# Side-chain changes in an antibody Fv against a CheY-like chemotaxis protein

The starting design was an antibody Fv modelled against a CheY-like chemotaxis protein from the Rhizobium/Agrobacterium group, sitting across a helix and its neighbouring loops. All structures and binding outcomes here were predicted by computer, and none was measured experimentally.

Target sequence: MQQNTHEKPIVVLIVEDDALIRMDVADYISRPDITTLEAANADEALQILSERSDVDVIFTDVNMPGSMDGLQLAERVRELQSEIGIIIASGMVRVARSTLPSNAVFYEKPYDLEEVSASIRKLAHAA

Starting heavy and light chains: VH: QVQLLESGAVLARPGTSVKISCKASGFTSTSETDHWVKQRPGQGLEWIGGNLWKDGETMYDPKFQGRVTITADTSTSTVFMELSSLRSEDTAVYYCARNELGDLKYWGQGTLVTVSS VL: DIQMTQSPSSLSASVGDRVTITCKASQDGIILLSWYQQKPEKAPKSLIYYFKNLADGVPSRFSGSGSGTDYTLTISSLQPEDFATYYCLQYYRGKFTFGGGTKVEIK

This is the structural model for those sequences.
């Protein structure tokens, strides 16, 4: 008798301050193999990360209100959990400053959600 | 096959209310928001408001706030729009639309509401 | 609130023509912009979402462009089925706003 192993769903934390956009991204990305979590700002995101150890990927917008923006959040996440995949979506950032980690994926808005979903799977698998 | 099916045409008197429905069927994924759009005869499209299913929150254009109530029933996948204090300028086709991926991707067939004098 | 000024309100064109339709937002910073096609007595049909992404099944002769306050729908080579009314739609923090529409008529 052969035992089957269950593959755990990929857990993605979506950080976006606009409720409609956050729900759209979460709904599109959610799959039988992808579970989504949502945060409206960096502080909520960090709280979720402090309470969970199973987050595989963070998808964050750059422009967010609160104590830190999405780039600052990405740096903090790198410091706290170096294996979490990071996807950053940027708006009209004319003067780009890039100290991004080599394992972060960067999308300029407007982005293709099919490409975002593919990046999520790739980043989660690379861990 | 996916569709949004709206309730039938309505003839109403001024000062009364109308409630119309939009039932989603055939969808394999759950949409996060459904919206109502007005079109007067020979005129353009006008967004009325929407329902955010996850949080149960609603959004309204200020022009309609106070006269429109949008509700939803998750067990039947149906969204409703109730418009009160009807006036002649409320005579229009009312479309429901389902947002997907930041797009009003799916549309109902439209419900004609006629407000007679 | 953000208003959308769509121009022209109507235009006449022939099959094969390049058609451009513009929408101008009253201020910068809109979050979404999309484009819809509507034929008489029919519901609108999605063409472009997230500024420039083609909706499913939309031919590549349609394209969206623009930034800031100025946005354009282009039909590179007009086909007989493209005679319709076109609308832009913007989203900003809880409110959607349609442009006034552009009727594309056969010449």
């Amino acid at each position: 008798m052969q035992q089957n192993t269950h593959e755990k769903p990929i857990v993605v934390l979506i950080v976006e301050d606009d409720a409609l956009i956050r729900m759209d991204v979460a709904d599109y990305i959610s799959r039988p193999d992808i579970t989504t979590l949502e945060a409206a700002n960096a502080d909520e995101a960090l709280q979720i990360l402090s309470e969970r150890s199973d987050v595989d990927v963070i998808f964050t917008d750059v422009n967010m209100p609160g104590s830190m923006d999405g780039l600052q959040l990405a740096e903090r996440v790198r410091e706290l959990q170096s294996e979490i995949g990071i996807i950053i979506a940027s708006g009209m950032v004319r003067v780009a400053r890039s100290t991004l980690p080599s394992n972060a994926v960067f999308y300029e808005k407007p982005y293709d959600l099919e490409e975002v979903s593919a990046s999520i799977r790739k980043l989660a698998h690379a861990a | 096959q996916v569709q949004l099916l709206e309730s039938g045409a309505v003839l109403a008197r001024p000062g009364t209310s109308v409630k119309i429905s939009c039932k989603a069927s055939g969808f394999t994924s759950t949409s996060e928001t459904d919206h109502w759009v007005k079109q007067r005869p020979g005129q353009g499209l006008e967004w009325i408001g929407g329902n955010l299913w996850k949080d149960g929150e609603t959004m309204y254009d200020p022009k309609f706030q106070g006269r429109v109530t949008i509700t939803a029933d998750t067990s039947t996948s149906t969204v409703f729009m109730e418009l009160s204090s009807l006036r002649s300028e409320d005579t229009a086709v009312y479309y429901c639309a389902r947002n997907e991926l930041g797009d009003l991707k799916y549309w109902g067939q439209g419900t004609l509401v006629t407000v007679s004098s | 609130d953000i208003q959308m000024t769509q121009s022209p309100s109507s235009l006449s064109a022939s099959v094969g023509d390049r058609v451009t339709i513009t929408c101008k937002a009253s201020q910068d910073g809109i979050i979404l912009l999309s484009w819809y096609q509507q034929k008489p007595e029919k519901a609108p049909k999605s063409l472009i979402y997230y500024f420039k992404n083609l909706a499913d099944g939309v031919p590549s002769r349609f394209s969206g462009s623009g930034s800031g306050t100025d946005y354009t729908l282009t039909i590179s080579s007009l086909q007989p089925e493209d005679f319709a009314t076109y609308y832009c739609l913007q989203y900003y923090r809880g409110k959607f706003t349609f442009g006034g529409g552009t009727k594309v008529e056969i010449k």

Numbering runs sequentially along each chain, without an antibody scheme. Residues marked heavy or light belong to the binder, and all others to the target.

In CDR-H3, heavy N99 and the backbone of heavy G102 hydrogen-bonded to D24, while heavy L101 lay against Y28. CDR-H2 covered A19 and M23, with heavy K54 forming a salt bridge to E38. Light I31 and light L32 met I21, light Y50 and light F51 rested on P110, and CDR-L3 reached D17, D18 and L20. Each variant was compared with its parent, meaning the best design at that point.

## Heavy K54→W and light I31→V

Checked in silico, this pair looked like a downgrade. The lysine had lain against M23 and paired with E38, and the isoleucine had touched I21. The variant could not be placed reliably, so the lost charge and the trimmed hydrophobic side chain are only possible explanations.

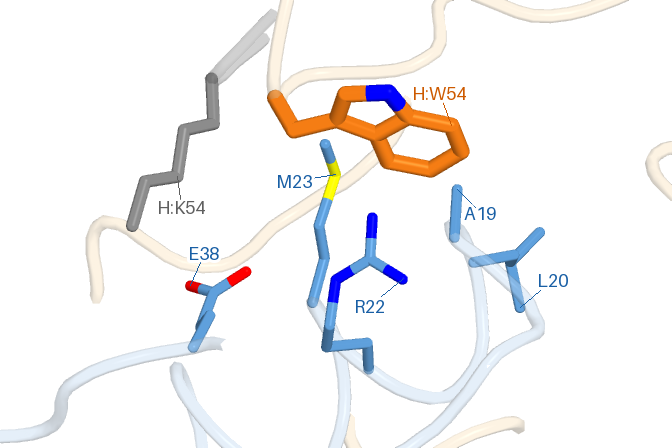
Heavy K54→W laid onto the parent's pose near A19, L20, R22, M23 and E38, with the old side chain gray, the new one orange and target residues blue. Throughout, dashed lines are the polar contacts of just the one model drawn; some don't hold up in repeat predictions, and the text doesn't count them.

## Heavy T30→I

By the model's reckoning, this variant bound about as well as the parent. Neither side chain made lasting contact with the target, which probably explains the indifference. The change was not kept.

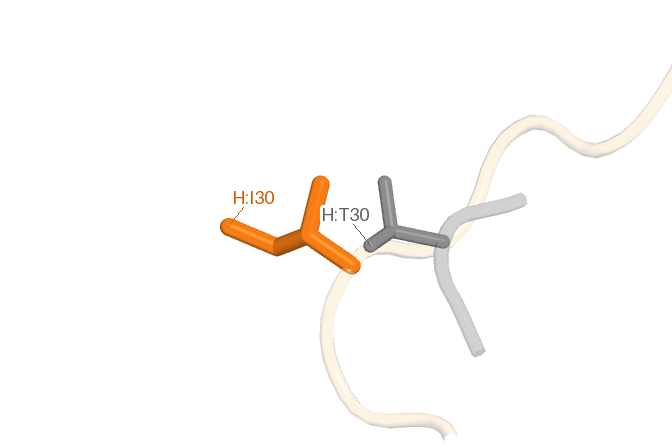
Heavy T30→I, with the parent laid onto the new pose and no target residue near enough to draw.

## Light K52→L

The computed comparison with the parent came out roughly even. Leucine reached P110, where lysine had had no steady partner, but light Y50 moved from P110 to L113. Contacts seem to have been redistributed with little net gain, and the starting design remained the parent.

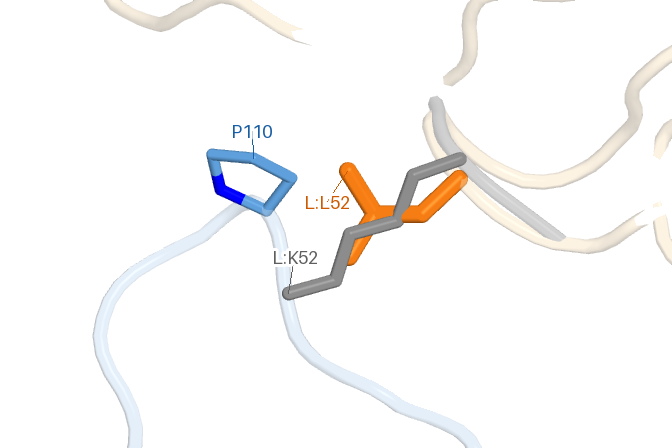
Light K52→L beside P110, with the parent laid onto the new pose.

## Heavy S31→Y and heavy N99→F

Against the parent, this variant won on predicted affinity. Heavy S31 had only grazed D27, whereas tyrosine lay against both M23 and D27. Heavy F99 gave up asparagine's hydrogen bond to D24 and instead packed against L20 and D24, while the backbone of heavy L101 gained a bond to D24.

The rings plausibly covered the helix better without leaving that aspartate short of partners. Their contributions could not be separated, and both were carried forward.

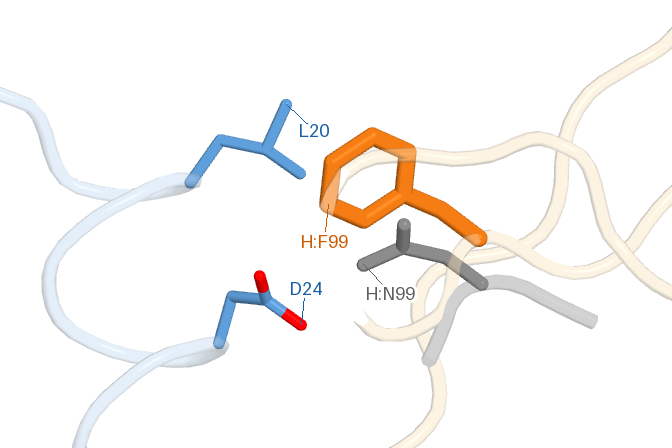
Heavy N99→F with target L20 and D24.

## Light I30→F

With this change made, the Fv was predicted to bind far better. Isoleucine had made no steady contact, and phenylalanine only brushed K109 and P110, hardly enough to explain the gain. However, light I31 now packed against P110 and Y111, and light Y50 against Y28, although heavy K54 lost its salt bridge. The benefit may have been indirect, through better seating of the light chain. This variant became the parent.

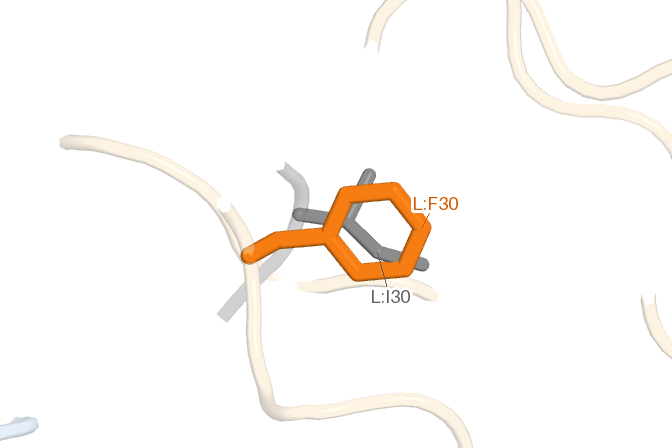
Light I30→F, with the parent laid onto the new pose and no target residue close enough to show.

## Heavy G102→D and light I31→L

In silico, this pair looked like a major downgrade, and it yielded no trustworthy pose. In the parent, heavy G102 bonded to D24 through its backbone, and light I31 nestled among I21, K109, P110 and Y111. An aspartate could have repelled D24, and leucine's different branching could have fitted poorly.

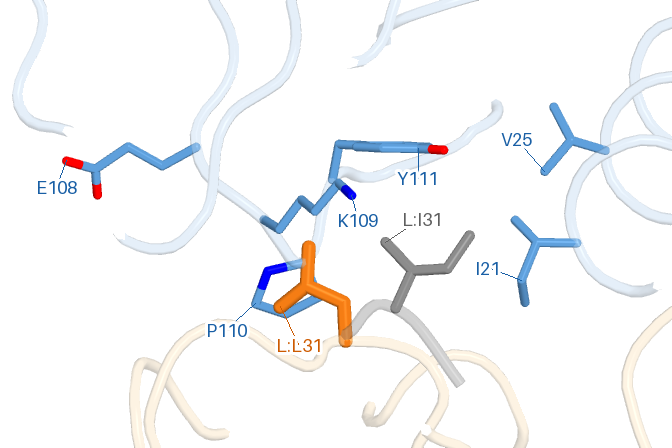
Light I31→L laid onto the parent's pose among I21, V25, E108, K109, P110 and Y111.

## Heavy G102→L

The model rated this variant a much weaker binder than the parent. Leucine kept the backbone bond to D24 and added contacts with I21 and L113. But light Y50, while gaining Y111, lost its bond to D24 and its contact with Y28, and heavy L101 came off D27. The added bulk probably displaced neighbours whose contacts were worth more.

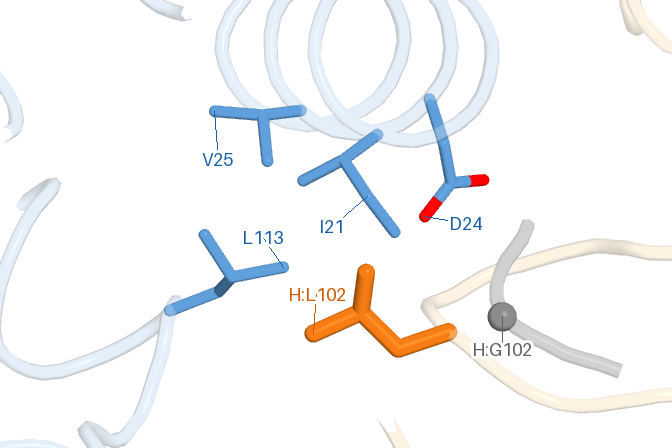
Heavy G102→L with I21, D24, V25 and L113.

## Light Y50→I and light F51→Y

Relative to the parent, the prediction was far worse. Light I50 still touched Y28 and L113, and light Y51 still sat on P110. The evident loss was the hydrogen bond from light Y50 to D24, which an isoleucine side chain cannot supply. That is the likelier cause, though neither change was tried alone.

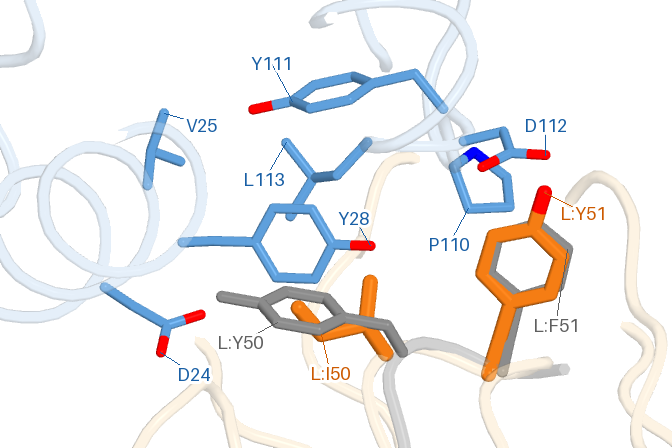
Light Y50→I and light F51→Y amid target residues including D24, Y28, P110 and L113.

## Heavy G102→H and light F51→M

This variant lost heavily to the parent on modelled affinity. Histidine retained the backbone bond to D24 and also bonded to it through its side chain, while methionine kept contact with P110. Yet the pose shifted: the heavy chain gained contacts with A19, M23 and A26, light I31 left P110 and Y111, and heavy L101 left D27. Filling the space beside the glycine may again have disturbed the surrounding fit.

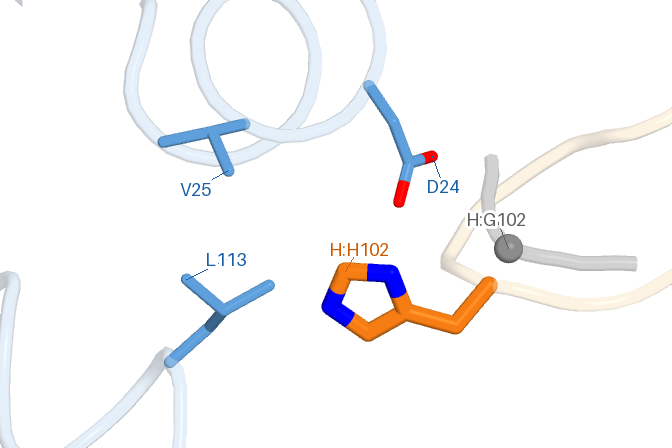
Heavy G102→H with D24, V25 and L113.

## Light I31→D and light N53→W

With these changes, the Fv was expected to bind far worse. Light I31 had occupied a largely hydrophobic patch, while light N53 had only skimmed Y28. Burying a carboxylate in that patch would probably be costly, but no dependable pose emerged, and the tryptophan may have contributed.

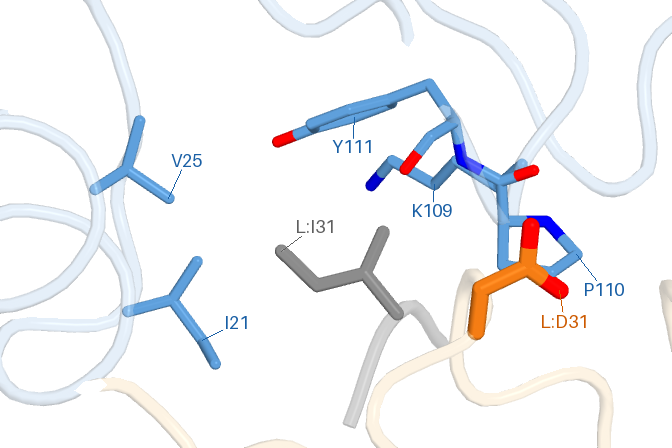
Light I31→D laid onto the parent's pose near I21, V25, K109, P110 and Y111.

## Heavy F99→L and light D28→S

On a computational check, this pair looked like a step down. Leucine preserved phenylalanine's contact with L20 but no longer covered D24. Light S28 bonded to the G91 backbone, where aspartate had merely grazed G91 and M92. The new bond apparently did not make up for what was removed.

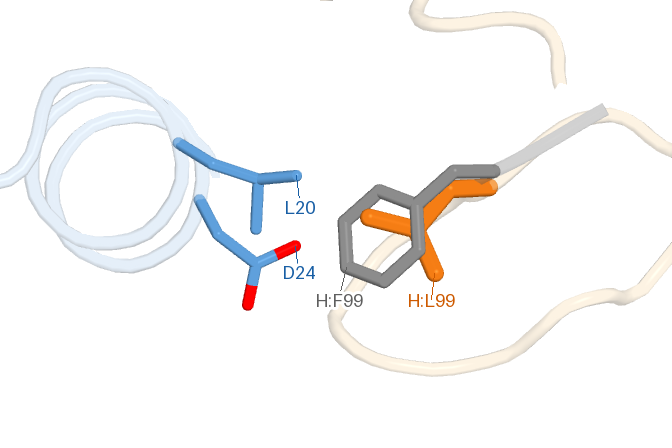
Heavy F99→L beside L20 and D24.

## Light G29→K and light N53→E

As the model saw it, this variant bound much more weakly than the parent. Lysine packed against K109 and P110, where glycine had lightly touched G91 and K109. Light N53 had been at the edge of Y28, and its replacement glutamate sat near the acidic D112. Repulsion is a reasonable suspect, as is the loss of glycine's flexibility.

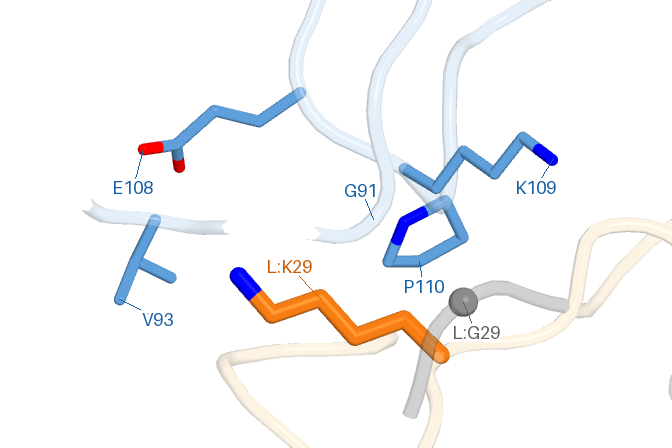
Light G29→K with G91, V93, E108, K109 and P110.

## Light G29→K and light R93→G

The computed result was worse than the parent's. This time light K29 formed a salt bridge to E108 besides touching K109 and P110, and heavy K54 regained its bridge to E38. Light G93 lost arginine's bridge to D17 and scarcely reached D18. Either change could have been responsible, and the new charge pairs evidently did not compensate.

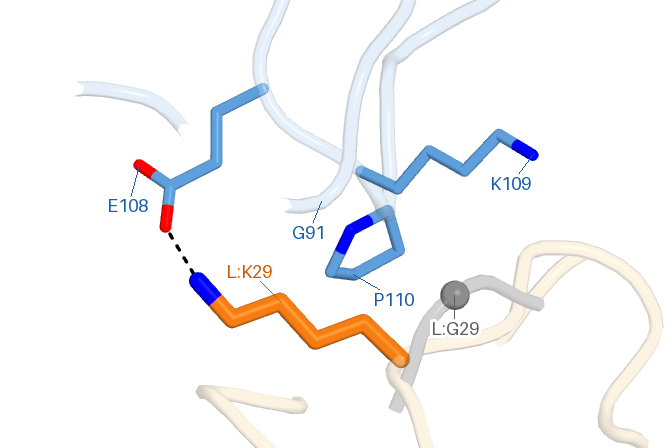
Light G29→K with G91, E108, K109 and P110.

## Heavy L101→I and light Y50→K

On predicted affinity, this variant fell far behind the parent. Heavy L101 had bonded to D24 through its backbone and lain against D27 and Y28, but isoleucine only grazed them. Light K50 replaced tyrosine's hydrogen bond to D24 with a salt bridge, giving up Y28 and L113. Heavy F99 also came off D24. A charge pair seems to have been a poor substitute for close packing.

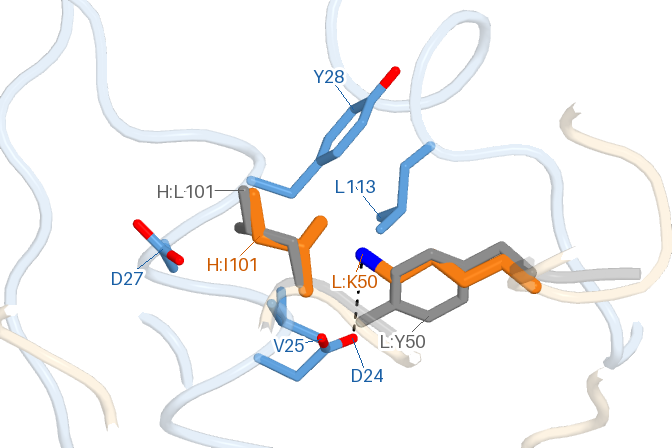
Light Y50→K and heavy L101→I with D24, V25, D27, Y28 and L113.

## Heavy E100→R and light R93→K

Once these changes were made, the Fv was predicted to bind better. Heavy E100 had hovered at the edge of D24, whereas arginine formed a salt bridge with D27. Light K93 lost the bridge to D17 and only brushed D18 and N63. Elsewhere, heavy K54 paired with E38 again, and light D28 bonded to the M92 backbone. The charge reversal plausibly suited this acidic helix, though it was not tested alone. Both changes were kept.

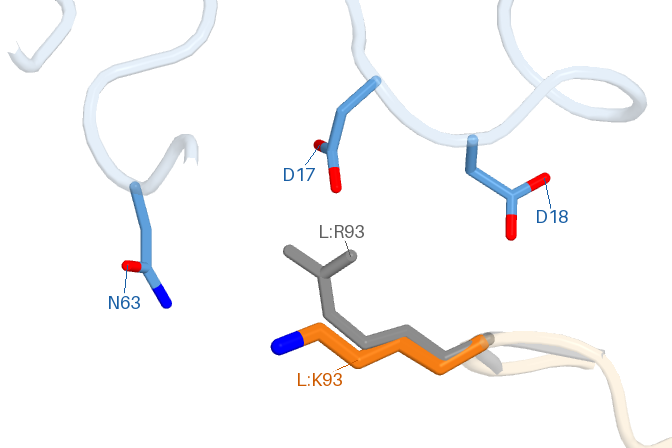
Light R93→K near D17, D18 and N63.

## The combined changes

The best design carried heavy S31→Y, heavy N99→F, heavy E100→R, light I30→F and light R93→K. It had a confidently modelled interface and was predicted to bind far better than the start.

Final sequence: VH: QVQLLESGAVLARPGTSVKISCKASGFTSTYETDHWVKQRPGQGLEWIGGNLWKDGETMYDPKFQGRVTITADTSTSTVFMELSSLRSEDTAVYYCARFRLGDLKYWGQGTLVTVSS VL: DIQMTQSPSSLSASVGDRVTITCKASQDGFILLSWYQQKPEKAPKSLIYYFKNLADGVPSRFSGSGSGTDYTLTISSLQPEDFATYYCLQYYKGKFTFGGGTKVEIK

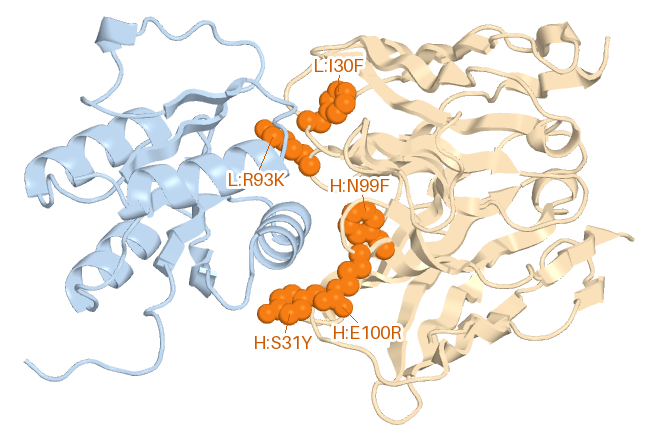
The final complex, with the target pale blue, the binder pale orange and side chains that differ from the start as orange spheres.

## What this target wants from a binder

The predictions favored surrounding D24 with hydrogen bonds from light Y50 and the backbones of heavy L101 and heavy G102. Around that centre they favored aromatic rings at heavy 31 and 99, leucine at heavy 101 against Y28, and positive side chains at heavy 54 and 100 facing E38 and D27. On the light chain, the preferred arrangement had light I31 spanning I21 and the K109–Y111 loop, with phenylalanine next door at light 30.

They argued against bulk at heavy 102, where even leucine alone was very costly. Less certainly, since those changes came in pairs, they disfavored replacing light I31 or light Y50, putting lysine at light 29, or placing an acid near D112. An added contact was generally a poor trade when it loosened the existing fit around D24.